Side-chain choices in a nanobody against a RelE/ParE family toxin

The starting design is a 121-residue nanobody, modelled against a mostly helical face of a type II toxin-antitoxin system RelE/ParE family toxin from Cytophagales.

Target sequence: MNYSVKWLPEAEITYAMVIGYLEENWTAKEINSFLNRTDEVISFISRNPKQYLYSKKKEVYRAVVTKQISLYYRIKLKEIELLVFWDSRQNPAKLKV

Starting nanobody: EVQLVESGGGVVQPGGSLRLSCAASGFTLSTALNYWYRQAAGIERELIASISTTGKTIYVDSVKGRFTISRDNSENTMYLQMNSLRAEDTGLYYCAAFFFDRSQGVWKMYWGQGTLVTVSS

This is the structural model for those sequences.
Amino acid sequence: MNYSVKWLPEAEITYAMVIGYLEENWTAKEINSFLNRTDEVISFISRNPKQYLYSKKKEVYRAVVTKQISLYYRIKLKEIELLVFWDSRQNPAKLKV
Amino acid sequence: EVQLVESGGGVVQPGGSLRLSCAASGFTLSTALNYWYRQAAGIERELIASISTTGKTIYVDSVKGRFTISRDNSENTMYLQMNSLRAEDTGLYYCAAFFFDRSQGVWKMYWGQGTLVTVSS
């Protein structure tokens, strides 16, 4: 069963920030690889949303996209809400899930 | 409706030049990430050039110095100038735009249908 996927505003913005960083610092191959990997991870989430790490306290899931980038999401009825793309090199106190 | 339409493909001799165009409608090209991909027979589609919203360009090594991506914001069109063409440049060339699609609420890649470039003597 596939859940529908909804990008919340913070996920929209933070994904743009990650891509912008890659464009400033990385090659075309690395950018394309990140785009493909993100699509792959979101596809995995939509098919089996409970397979990734879950925080009961915050009621969110965390999927690893790359070594440095994680995607936080939650499940609401028939939807997956993508919350934020998080770069682990950032100050963890700024993470608001 | 979002559309990307490539044109400018054709048959050219080795060492020749072609200019590909990608006309966009239904969105503003300069607010999206813009890409050119190519696909040779039996090979997966590969990203060969990009231009960012701020105009920064990136190329793969095999085309660097020979191909130039550019964007004309007043025409909502991007281009790929291809010089010093080689037989290995033969393939289908696709333009693509990547942006947050407000109507669907997702980041999405939109593709043109492709234009064929054949480099042969």

Residues are numbered sequentially along each chain, without an antibody numbering scheme. In the binder's CDR3 loop, Phe98, Phe100, Val106 and Trp107 cover a patch formed by target Trp7, Glu12, Tyr15, Ala16, Ile19 and Leu35, while Arg102 pairs with that glutamate. CDR1 meets target Ile19 and Leu35, CDR2 lies by Glu23 and Glu24, and the framework rests against Ala28 and Asn32. All structures and binding effects here are computed and would take experiments to confirm.

With glycine in place of binder Phe100, the variant comes out far behind the start in the prediction. The phenyl ring lies against target Trp7 and Glu12, and without it the binder cannot be placed reliably. Glycine probably costs both packing surface and loop rigidity.

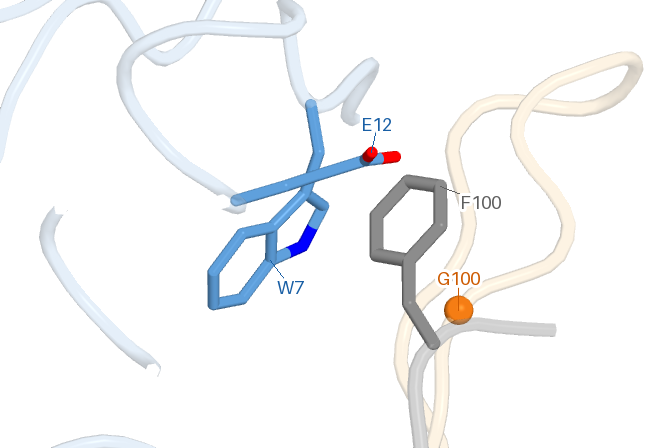
Glycine in place of Phe100 near target Trp7 and Glu12, with the old side chain gray, the new residue orange and target residues blue. In every panel, a dashed line is a polar contact in that particular model; the description keeps to bonds found in a majority of the models.

Leucine in place of binder Trp107 is computed to be strongly unfavorable. Tryptophan contacts target Trp7, Tyr15 and Ala16 and hydrogen bonds to the backbone of Glu12. The variant's position is uncertain, but leucine has neither a broad ring nor a side-chain hydrogen bond donor, which may explain the loss.

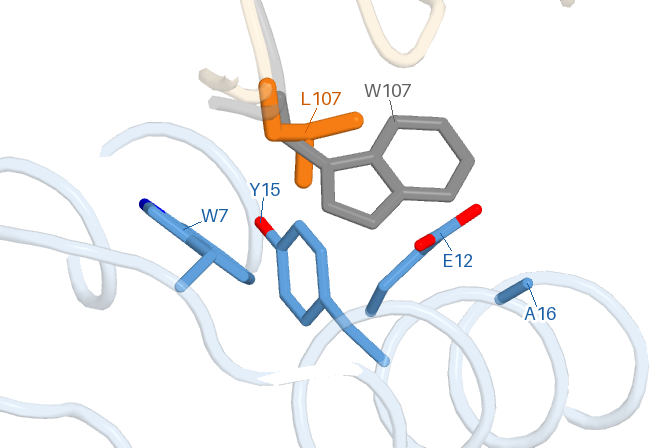
Leucine in place of Trp107, overlaid on the earlier pose, with target Trp7, Glu12, Tyr15 and Ala16.

Asparagine in place of binder Phe100 is expected to give a much weaker binder. No dependable arrangement emerges, and a small polar amide seems a poor substitute for a ring against target Trp7.

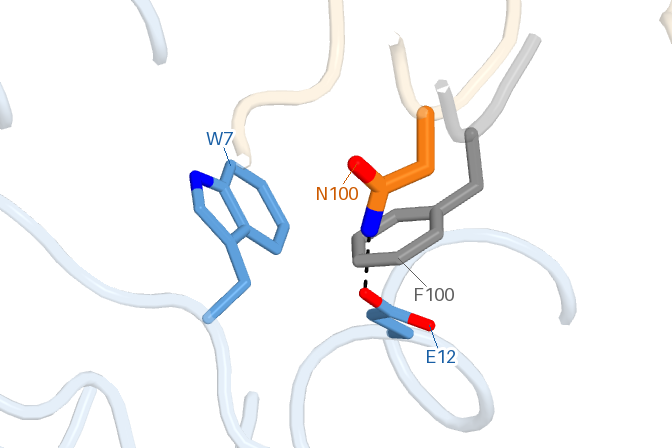
Asparagine in place of Phe100, beside target Trp7 and Glu12.

Tyrosine in place of Ser52, in the binder's CDR2, leaves the prediction about level. Serine only grazes target Glu23, whereas tyrosine lies against Glu23 and Glu24 and hydrogen bonds to the backbone of both. The added contacts bring no clear benefit, perhaps because they displace water from polar groups. Serine stays.

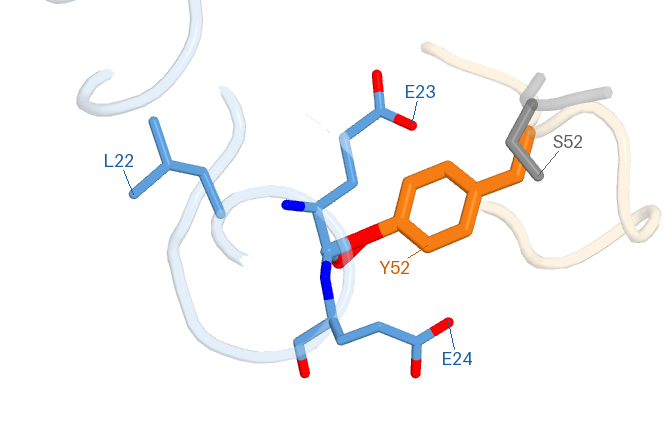
Tyrosine in place of Ser52, with target Leu22, Glu23 and Glu24.

Methionine in place of binder Trp107 falls far behind in the prediction, and the modelled complex is unreliable. Although hydrophobic, a flexible chain presumably cannot reproduce the flat indole surface against target Trp7 and Tyr15.

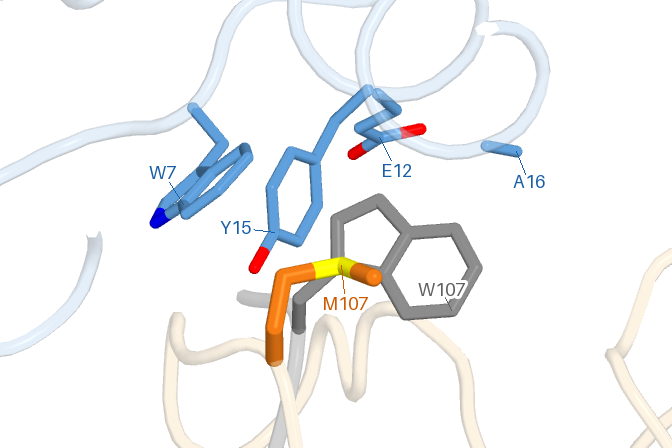
Methionine in place of Trp107, with target Trp7, Glu12, Tyr15 and Ala16.

Phenylalanine in place of binder Trp107 is computed to be unfavorable, though less so than leucine or methionine. Its placement is also uncertain, but the milder loss suggests that an aromatic ring does part of tryptophan's job.

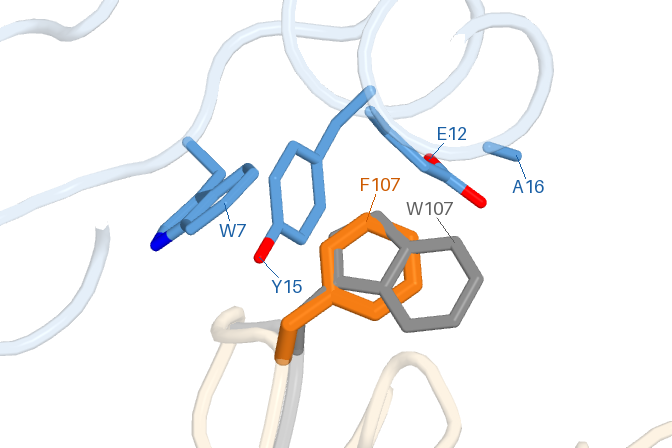
Phenylalanine in place of Trp107, near target Trp7, Glu12, Tyr15 and Ala16.

A variant with valine in place of binder Trp107 is expected to be a far weaker binder. It yields no trustworthy pose, and this short, branched side chain probably cannot span the patch from target Trp7 to Ala16. The start remains the running best.

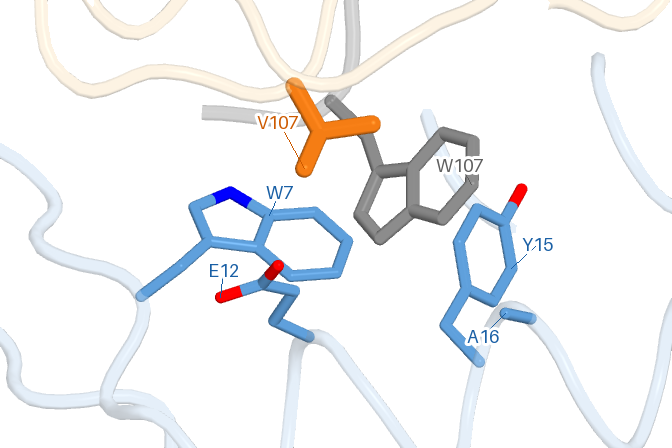
Valine in place of Trp107, overlaid on the earlier pose, with target Trp7, Glu12, Tyr15 and Ala16.

Arginine in place of Met109, in the binder's CDR3, comes out ahead in the prediction. Methionine makes only marginal contact with target Leu35, while arginine hydrogen bonds to Asn32 and Asn36 and forms a salt bridge with Asp39. These target residues line one side of a helix, and a long side chain ending in a charged group with several donors appears well matched to them. The mutation is carried forward.

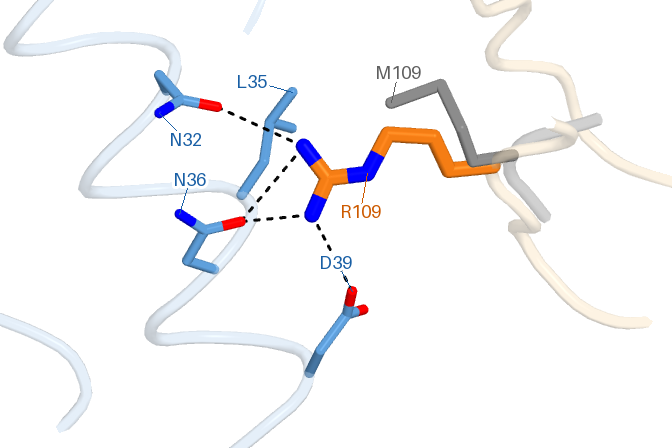
Arginine in place of Met109, with target Asn32, Leu35, Asn36 and Asp39.

On that background, alanine in place of binder Val106 is computed to be favorable. Both residues touch target Trp7, so the contacts do not explain the gain. Removing valine's branch may let the loop settle more easily. The running best now carries Ala106 and Arg109.

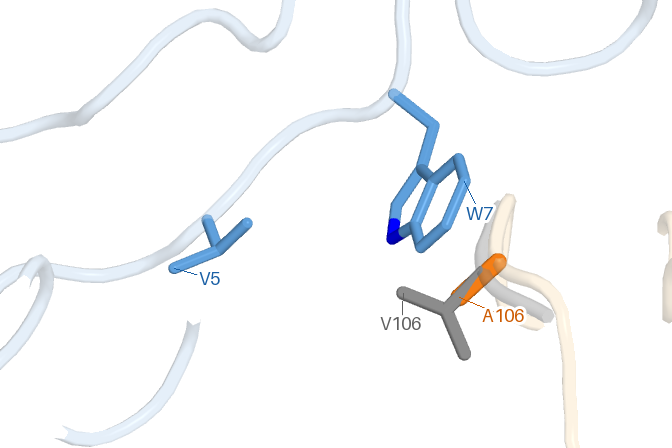
Alanine in place of Val106, near target Val5 and Trp7.

Isoleucine in place of binder Phe100 lands far behind the running best in the prediction, with no well-defined binding arrangement. Taken with glycine and asparagine, this suggests that hydrophobicity alone is insufficient and that the surface at target Trp7 and Glu12 prefers a flat ring.

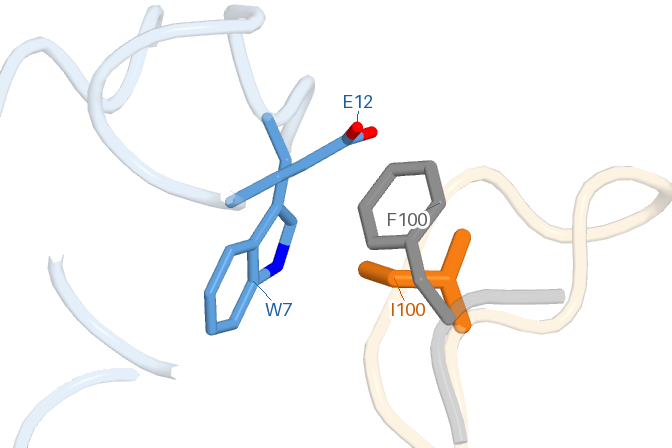
Isoleucine in place of Phe100, beside target Trp7 and Glu12.

Lysine in place of binder Arg109 is expected to weaken binding. The hydrogen bonds to target Asn32 and Asn36 and the salt bridge to Asp39 disappear, leaving faint contact with Leu35 and Asn36. Binder Leu33 also shifts from target Glu23, its partner in the running best, to Ile19. Positive charge alone seems insufficient without arginine's reach and spread of donors.

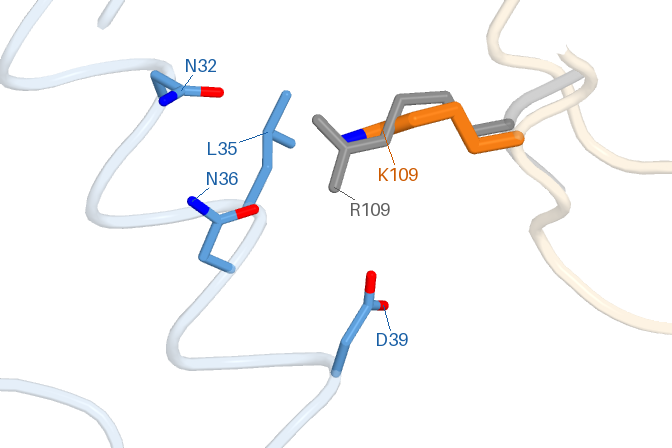
Lysine in place of Arg109, with target Asn32, Leu35, Asn36 and Asp39.

Tyrosine in place of binder Arg109 is computed to be highly unfavorable. The ring rests against target Leu35 but makes none of arginine's polar bonds. Binder Leu33 again trades target Glu23 for Ile19, and framework Tyr37 loses its packing against target Asn32. That further disturbance may be why tyrosine fares worse than lysine.

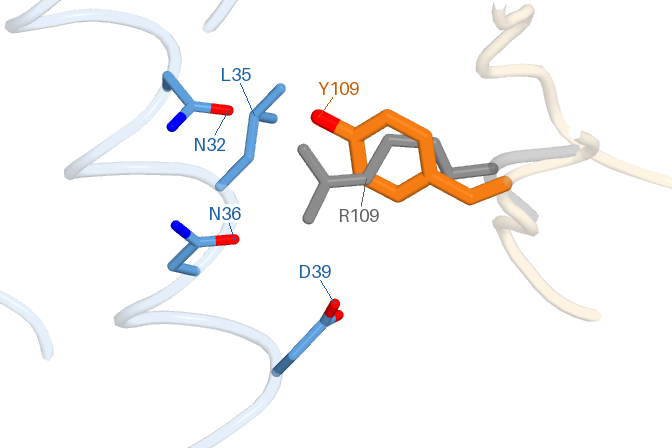
Tyrosine in place of Arg109, near target Asn32, Leu35, Asn36 and Asp39.

With arginine in place of Lys56, in the binder's CDR2, predicted binding is essentially unchanged. In the running best, lysine hydrogen bonds to the backbone of target Glu23 and Glu24, lies along Glu24 and forms a salt bridge with it. Arginine retains only the Glu23 bond and the Glu24 packing, so the exact bonding here seems to matter little. Lysine is kept.

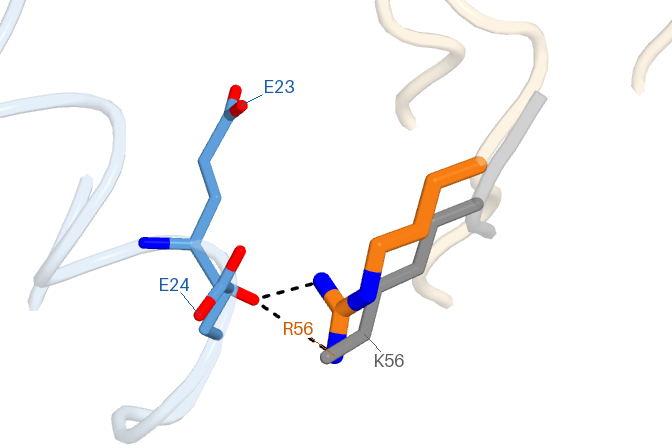
Arginine in place of Lys56, with target Glu23 and Glu24.

Phenylalanine in place of binder Trp107, now alongside Ala106 and Arg109, comes out behind in the prediction. The ring contacts target Trp7, Glu12 and Tyr15 but gives up Ala16 and the hydrogen bond to the Glu12 backbone. Binder Lys56 also loses its bond to the target Glu23 backbone. Both the size of the indole and its NH group probably contribute.

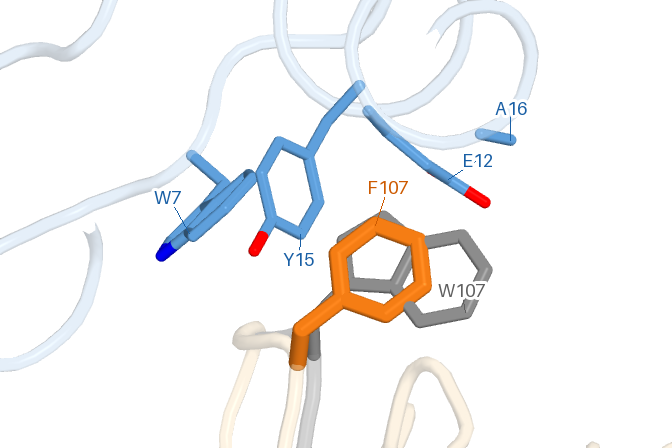
Phenylalanine in place of Trp107, with target Trp7, Glu12, Tyr15 and Ala16.

Leucine in place of binder Phe98 is expected to make a much stronger binder. Leucine keeps the contacts with target Tyr15 and Leu35 and releases Ile19, which binder Leu33 takes up as it leaves target Glu23. The smaller side chain may fit better against the two helices. Leu33 makes the same switch in the lysine and tyrosine variants at position 109, so that movement alone is unlikely to explain the gain. Leu98 joins the running best.

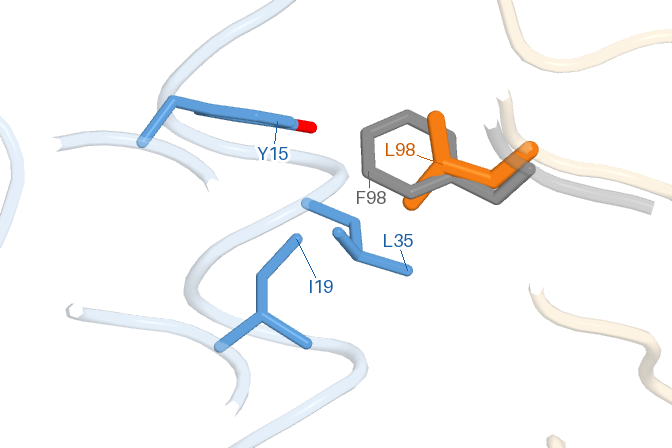
Leucine in place of Phe98, with target Tyr15, Ile19 and Leu35.

Phenylalanine in place of Arg102, in the binder's CDR3, is computed to be unfavorable. The salt bridge with target Glu12 gives way to a glancing contact. Losing the charge pair is the likely cost, and arginine stays.

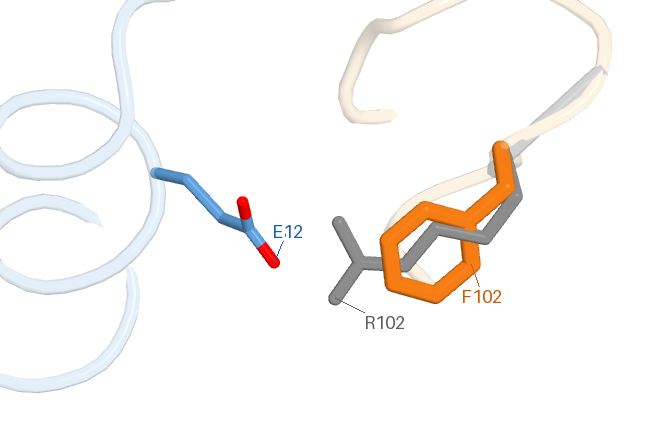
Phenylalanine in place of Arg102, beside target Glu12.

The best design overall has leucine in place of Phe98, alanine in place of Val106 and arginine in place of Met109, all in CDR3. It comes out far ahead of the start in the prediction, and its interface is modelled with confidence.

Final nanobody: EVQLVESGGGVVQPGGSLRLSCAASGFTLSTALNYWYRQAAGIERELIASISTTGKTIYVDSVKGRFTISRDNSENTMYLQMNSLRAEDTGLYYCAALFFDRSQGAWKRYWGQGTLVTVSS

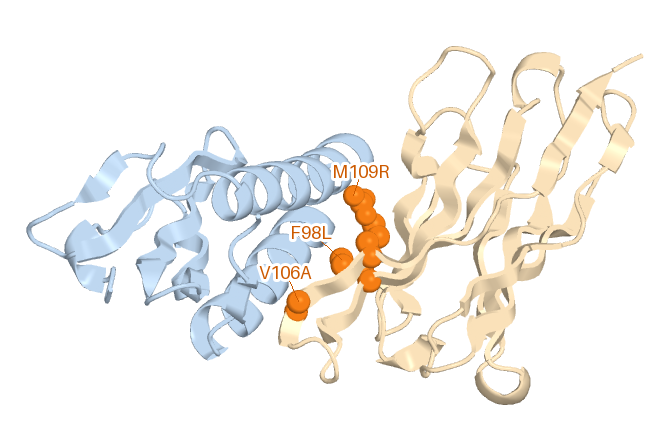
The whole final complex, with the target pale blue, the binder pale orange and the side chains of Leu98, Ala106 and Arg109 as orange spheres.

For this target, the predictions favor a binder with aromatic side chains at positions 100 and 107. Phenylalanine at 100 covers target Trp7 and Glu12, and tryptophan at 107 spans Trp7, Tyr15 and Ala16 while bonding to the Glu12 backbone. They favor arginine at 102 for target Glu12, and at 109 for Asn32, Asn36 and Asp39. Smaller nonpolar residues are preferred nearby, with leucine at 98 and alanine at 106, while the mutations tried at CDR2 positions 52 and 56 make little difference. The changes to avoid, by these predictions, are removing the ring at 100, shrinking the tryptophan at 107 and giving up either arginine, even for lysine at 109.